# Mutating a minibinder against the PALS1 PDZ domain

The target is the PDZ domain of human PALS1, a scaffold protein involved in cell polarity.

Target sequence: IVRIEKARDIPLGATVRNEMDSVIISRIVKGGAAEKSGLLHEGDEVLEINGIEIRGKDVNEVFDLLSDMHGTLTFVLIPSQ

The binder has 87 residues and starts as: SNYADGKLPKLVPLVKKMGGIGAKSIAEALEELMKAANKKDKKKVAHIVSDLKQILRMFSLKALKITKAERKQAIANLDAVAALVNQ

The target site runs across strands bearing Thr15, Val16, Arg17, Ser26 and Arg27. Beside them lie loops carrying Pro11, Gly13, Val29, Lys30 and Gly31, and a helix carrying Phe63. The binder meets this surface mainly with helices 2 and 3.

All structures and binding outcomes here are computed predictions, not experimental measurements. Each round mutates the incumbent, the best binder so far.

## Round 1: Gln54→Tyr

Q: Does binding survive Gln54→Tyr intact?

A: Yes, predicted binding is about the same, and the incumbent stays. On binder helix 3, Gln54 touches target Thr15 and Phe63 and hydrogen-bonds to the backbone of target Val16. Tyrosine loses that bond but adds packing against target Val16 and Val59, plausibly an even trade.

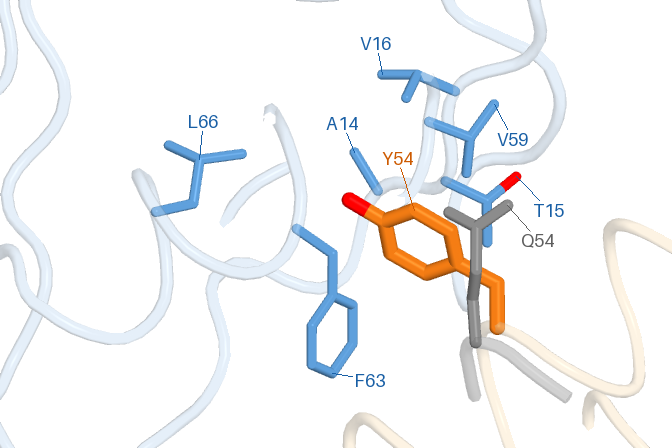
Gln54→Tyr, old side chain gray and new orange, with target residues including Thr15, Val16, Val59 and Phe63 in blue. In every panel, a dashed line is a polar contact in that particular model; only those that persist from model to model count as bonds in the text.

## Round 2: Arg57→Val and Met58→Val

Q: If the incumbent acquires Arg57→Val and Met58→Val, which way does binding move?

A: Downward, the prediction says, so neither is kept. Both helix 3 valines still touch target Phe63, but binder position 58 no longer reaches target Gly13, and binder Gln54 loses its contact with that phenylalanine. Short, branched side chains may cover this patch poorly and favor a helix less, though the two effects cannot be separated.

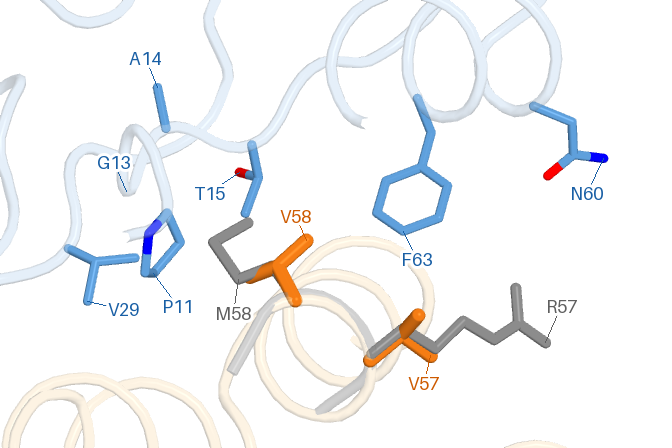
Arg57→Val and Met58→Val near target Pro11, Gly13 and Phe63.

## Round 3: Asp51→Ile and Gln54→Tyr

Q: The claim is that Asp51→Ile with Gln54→Tyr beats the incumbent. Agree or disagree?

A: Disagree; predicted binding is far worse, and the pair is dropped. On binder helix 3, Asp51 hydrogen-bonds to target Thr15 and Ser26 and forms a salt bridge with target Arg27. Isoleucine can do neither, and the variant cannot be placed reliably. Since Gln54→Tyr alone is tolerated, replacing the aspartate is the likelier cause.

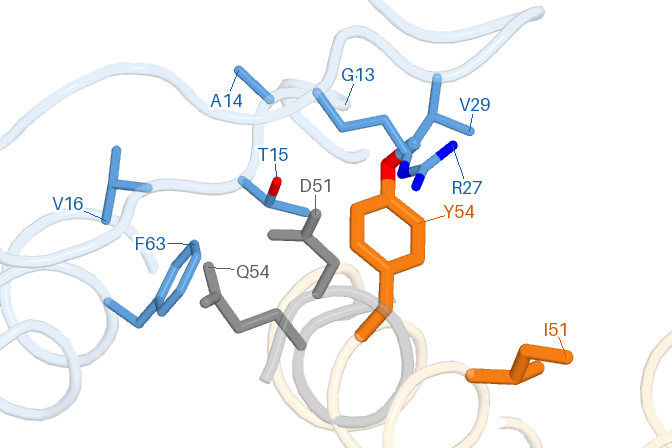
Asp51→Ile and Gln54→Tyr with target Thr15, Val16, Arg27 and Phe63.

## Round 4: Glu32→Asp

Q: Does binding hold up under Glu32→Asp?

A: Yes, and it is predicted to improve slightly, making this the incumbent. Either acid on binder helix 2 forms a salt bridge with target Arg27. The shorter one may let the helix settle differently: binder Ile21 gains contact with target Lys30, while target Val29 exchanges binder Ser25 for Met58 as a packing partner.

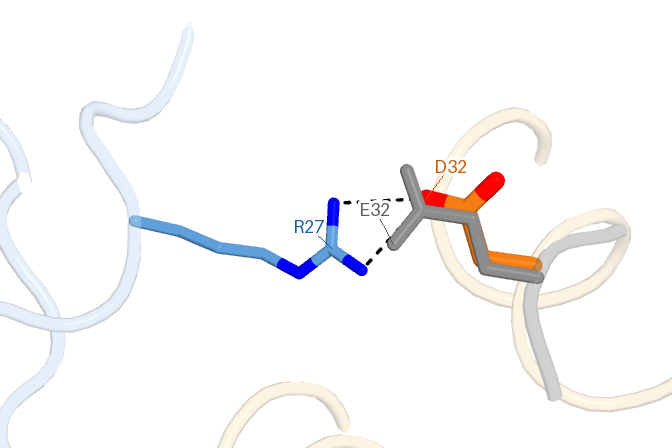
Glu32→Asp beside target Arg27.

## Round 5: Ile21→Glu and His47→Tyr

Q: Suppose the incumbent takes on Ile21→Glu and His47→Tyr. Where does binding go?

A: Slightly upward in the model, and both carry forward. On binder helix 2, Glu21 lies against target Lys30 and Gly31, as isoleucine does. On helix 3, Tyr47 inherits histidine's contact with target Arg17. An acid may suit the neighborhood of a lysine, but no new salt bridge appears, and this round isolates neither mutation.

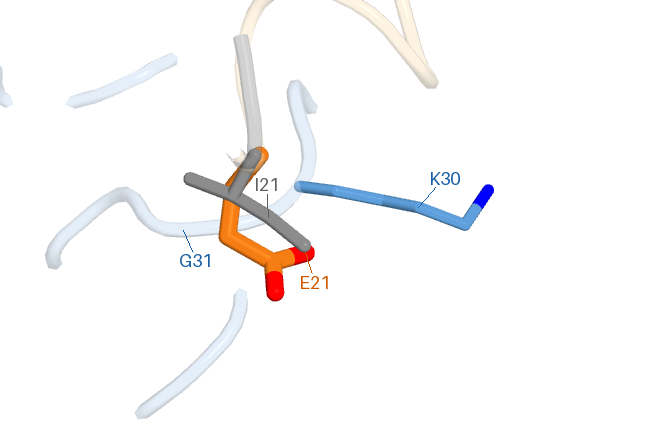
Ile21→Glu beside target Lys30 and Gly31.

## Round 6: Tyr47→Lys

Q: Tyr47→Lys makes a better binder than the incumbent. Agree or disagree?

A: Disagree; the two are predicted to be about equal, so tyrosine stays. Lysine exchanges packing against target Arg17 for hydrogen bonds to target Ser26 and a salt bridge with target Glu42. It also approaches the positive target Arg27, and that repulsion may help cancel the gains.

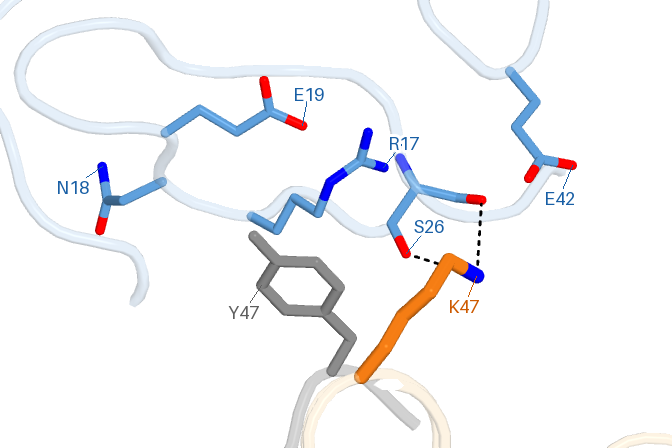
Tyr47→Lys near target Arg17, Ser26 and Glu42.

## Round 7: Phe59→Ile

Q: Does binding come through Phe59→Ile intact?

A: Yes, and modelled binding improves, giving a new incumbent. In the loop after binder helix 3, phenylalanine rests against target Pro11 and Val29, which isoleucine only grazes. Meanwhile, binder Gly22 gains a hydrogen bond with target Lys30, backbone to backbone. Removing the bulky ring may let helix 2 seat better, even though binder Glu21 now nears the similarly charged target Glu35.

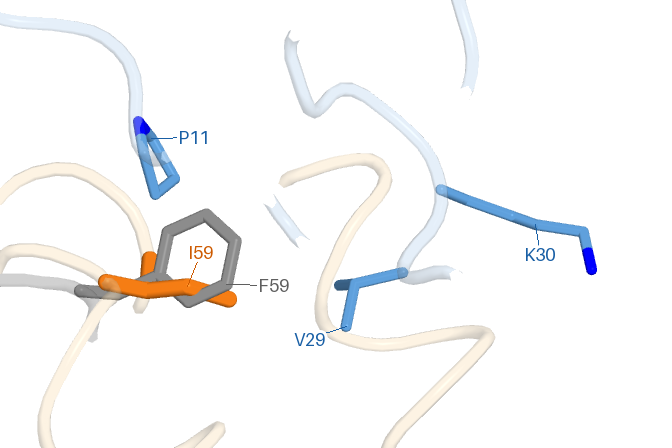
Phe59→Ile with target Pro11, Val29 and Lys30.

## Round 8: Val15→Ile

Q: Which direction would binding take if the incumbent acquired Val15→Ile?

A: Downward, by prediction, so valine stays. This position on binder helix 1 has no lasting target contact with either side chain. The backbone bond between binder Gly22 and target Lys30 disappears, perhaps through altered packing within the binder, but the contacts offer no direct explanation.

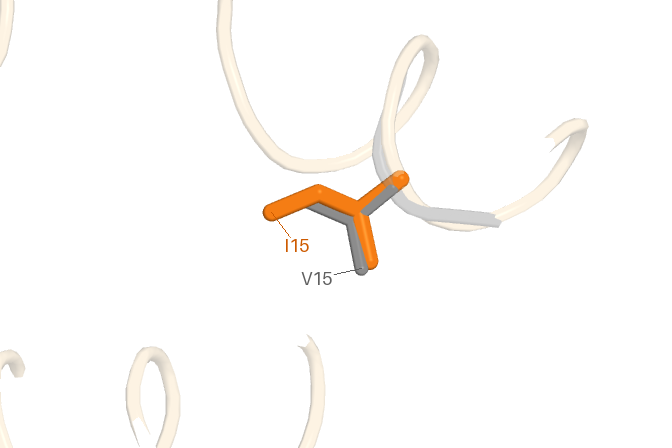
Val15→Ile, with no target residue near enough to draw.

## Round 9: Tyr47→His

Q: The reversal Tyr47→His outperforms the incumbent. Agree or disagree?

A: Disagree; computed binding is about equal, and tyrosine remains. Both rings lean on target Arg17, with no other contact changing. This suggests that round 5's slight gain owes more to binder Glu21, although the incumbent has since acquired Ile59.

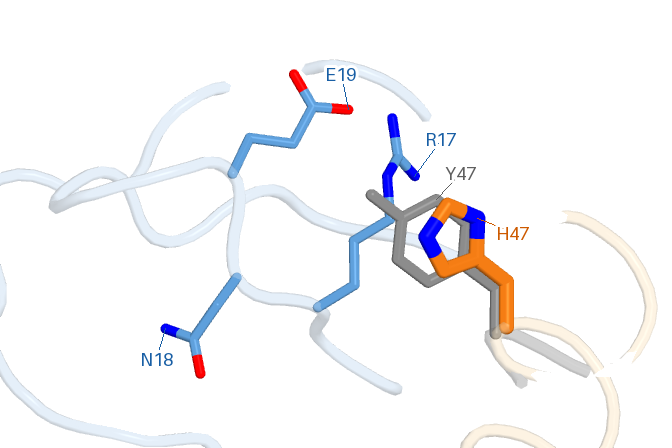
Tyr47→His beside target Arg17, Asn18 and Glu19.

## Round 10: Val15→Ile and Ala83→Lys

Q: Does binding survive Val15→Ile together with Ala83→Lys?

A: Yes, it is predicted to stay roughly level, and neither is adopted. These positions, on binder helices 1 and 4, have no persistent target contact before or after. Binder Glu21 gains a hydrogen bond to the backbone of target Gly31. The lysine may offset the cost of Val15→Ile alone, but how is unclear.

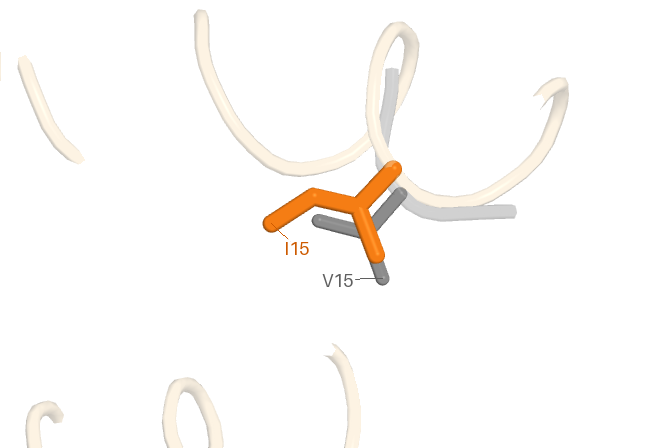
Val15→Ile, too far from the target for any of its residues to appear.

## Round 11: Lys16→Arg and Arg57→Lys

Q: Given Lys16→Arg and Arg57→Lys, where would binding move?

A: Probably nowhere; the prediction is flat and the incumbent stands. Binder position 16, on helix 1, makes no sustained target contact either way. At binder position 57, lysine preserves the packing against target Phe63 but lacks the salt bridge that arginine now makes with target Asp64. That bridge therefore seems to add little.

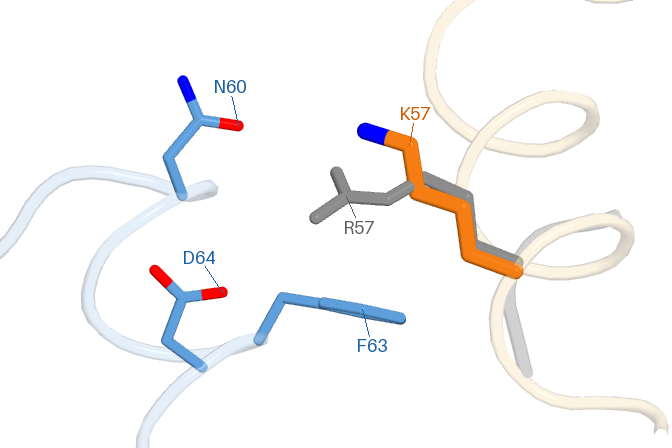
Arg57→Lys near target Asn60, Phe63 and Asp64.

## Round 12: Ala29→Gln

Q: The Ala29→Gln variant binds better than the incumbent. Agree or disagree?

A: Disagree; it is predicted to bind far worse and is discarded. Alanine on binder helix 2 sits against target Arg27. Glutamine keeps that contact and adds a hydrogen bond, yet target Lys30 loses its packing with binder Glu21 and its backbone bond with binder Gly22. The larger side chain may lever the helix away from the target loop.

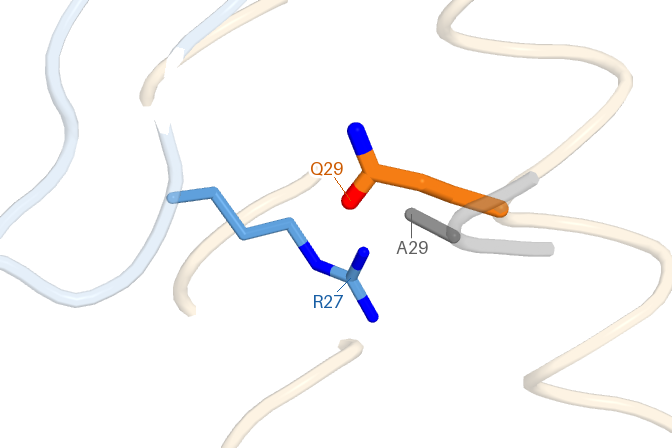
Ala29→Gln beside target Arg27.

## Round 13: Ser25→Val

Q: Does binding withstand Ser25→Val?

A: No, it weakens greatly in the model, so serine stays. On binder helix 2, Ser25 touches target Val29 and hydrogen-bonds to the backbone of target Lys30. Valine keeps only the packing, and binder Gly22 and Lys24 also lose their contacts with that lysine. A small hydroxyl-bearing side chain appears to hold the helix against this loop.

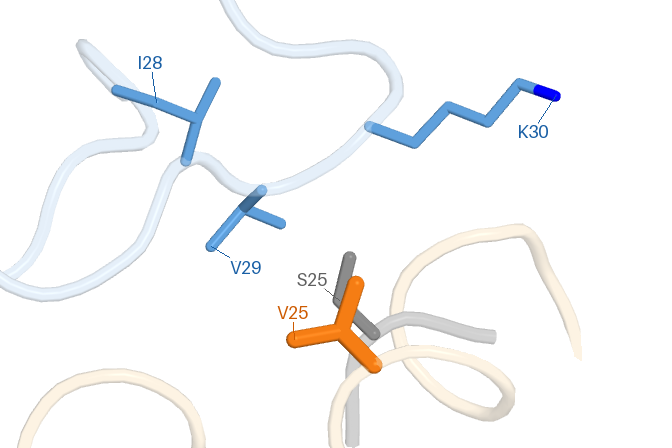
Ser25→Val with target Ile28, Val29 and Lys30.

## Round 14: Glu28→Tyr

Q: Imagine the incumbent with Glu28→Tyr. Which way does binding shift?

A: It is expected to stay about flat, and glutamate is retained. On binder helix 2, tyrosine replaces a salt bridge to target Lys30 with packing against the same residue, which may compensate. Binder Gly22 loses its backbone bond here too, so that loss alone need not be costly. Binder Glu21 also leaves the repulsive vicinity of target Glu35.

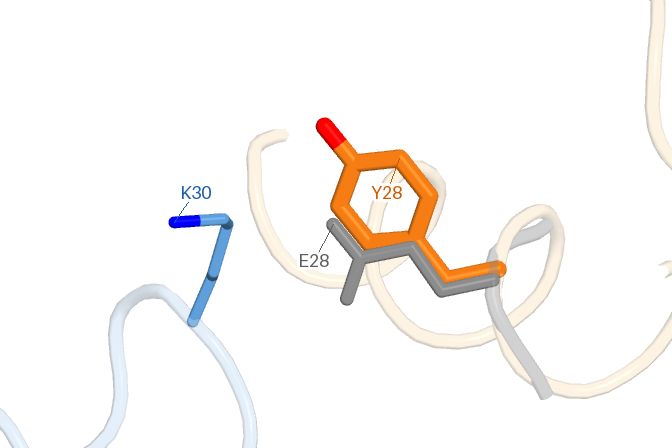
Glu28→Tyr beside target Lys30.

## Round 15: Gln54→Asn and Met58→Phe

Q: Gln54→Asn with Met58→Phe improves on the incumbent. Agree or disagree?

A: Disagree; computed binding is far worse, and both are dropped. In the incumbent, Gln54 reaches the backbone of target Val16, while Met58 spreads over target Pro11, Gly13 and Phe63. Asparagine may be too short, or phenylalanine too bulky and rigid. With no trustworthy bound arrangement for the variant, the cause remains open.

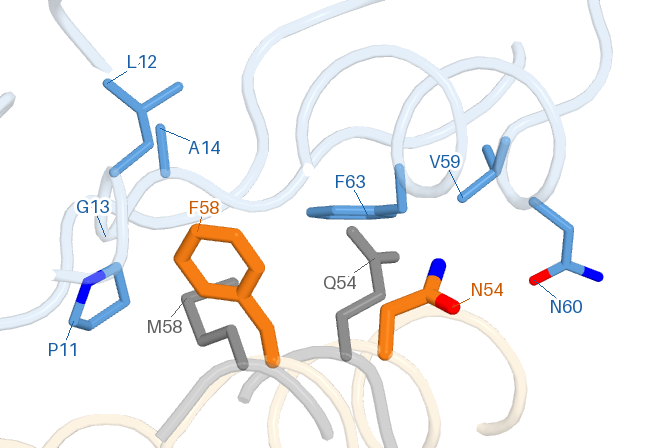
Gln54→Asn and Met58→Phe with target Pro11, Gly13, Val59 and Phe63.

## Round 16: Asp51→Ser and Ile55→His

Q: Is binding intact after Asp51→Ser and Ile55→His?

A: No, it is predicted to weaken sharply, and the incumbent stays. Serine lacks the charge that pairs binder Asp51 with target Arg27. One turn along helix 3, histidine puts a polar ring where binder Ile55 meets target Thr15 and Val29. Either could be damaging, and the variant's placement is too uncertain to show new contacts.

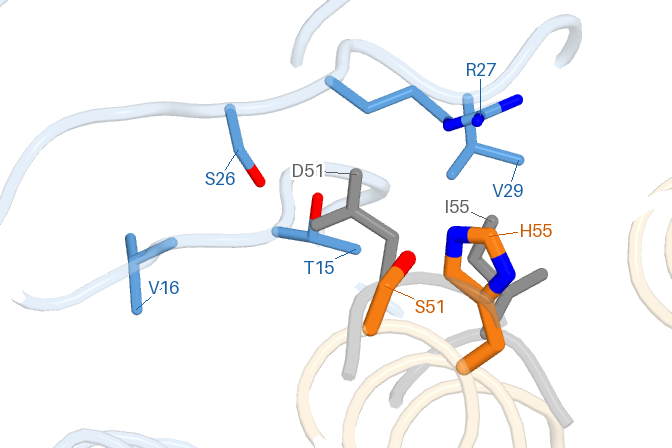
Asp51→Ser and Ile55→His with target Thr15, Ser26, Arg27 and Val29.

## Round 17: Ala29→Glu

Q: Were the incumbent to acquire Ala29→Glu, which way would binding go?

A: Downward, according to the model, so alanine remains. Glutamate keeps the contact with target Arg27 and adds a salt bridge, but binder Asp51 loses both its bridge and its packing with that arginine. The new acid seems to compete for an existing partner. As with glutamine, a longer side chain here gains one interaction while others disappear.

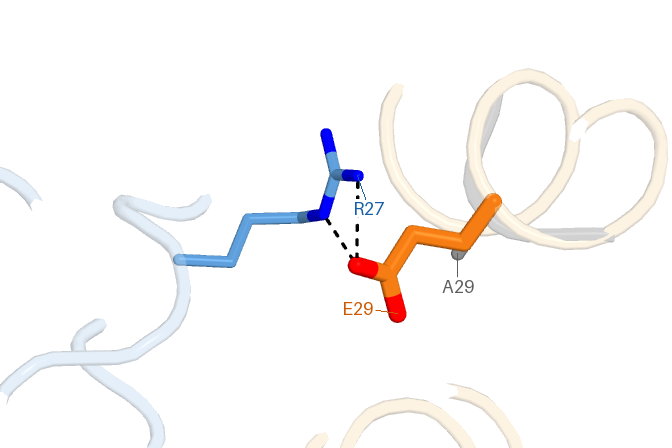
Ala29→Glu next to target Arg27.

## The design with Ile21→Glu, Glu32→Asp, His47→Tyr and Phe59→Ile

The overall best is the incumbent from round 7. It is predicted to bind far better than the starting design, with moderate confidence in its modelled interface.

Final sequence: SNYADGKLPKLVPLVKKMGGEGAKSIAEALEDLMKAANKKDKKKVAYIVSDLKQILRMISLKALKITKAERKQAIANLDAVAALVNQ

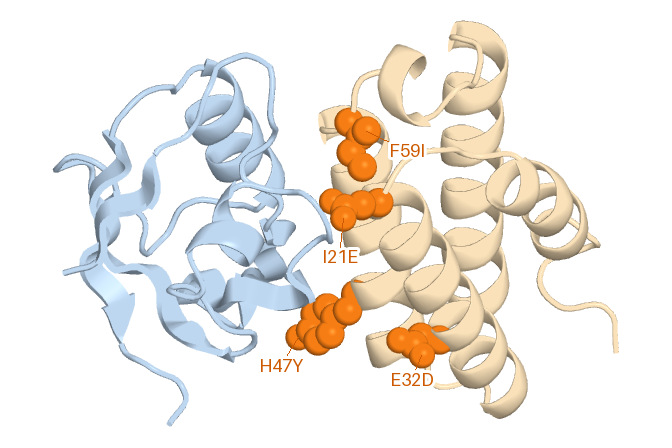
The whole final complex, target pale blue and binder pale orange, with side chains that differ from the start as orange spheres.

## What the predictions favor against PALS1

On binder helix 3, the predictions favor aspartate at 51, where it engages target Thr15, Ser26 and Arg27. They also favor keeping nonpolar Ile55 against target Thr15 and Val29, and flexible Met58 across target Pro11, Gly13 and Phe63, although the evidence for all three comes from paired mutations. Binder position 54 accepts glutamine or tyrosine, 57 arginine or lysine, and 47 histidine, tyrosine or lysine.

On binder helix 2, they favor small residues close to the target: serine at 25 for the backbone of target Lys30, and alanine at 29 beside target Arg27. Aspartate at binder position 32 helps slightly, as glutamate at 21 may, while 28 takes glutamate or tyrosine. In the binder's loop, isoleucine is preferred to phenylalanine at 59 despite touching the target less.

The predictions argue against lengthening the side chain at binder position 29, exchanging the hydroxyl at 25 for a nonpolar branch, or removing the acid at 51. A new hydrogen bond or salt bridge is no help in these models when it displaces the binder's established hold on target Arg27 or the loop around target Lys30.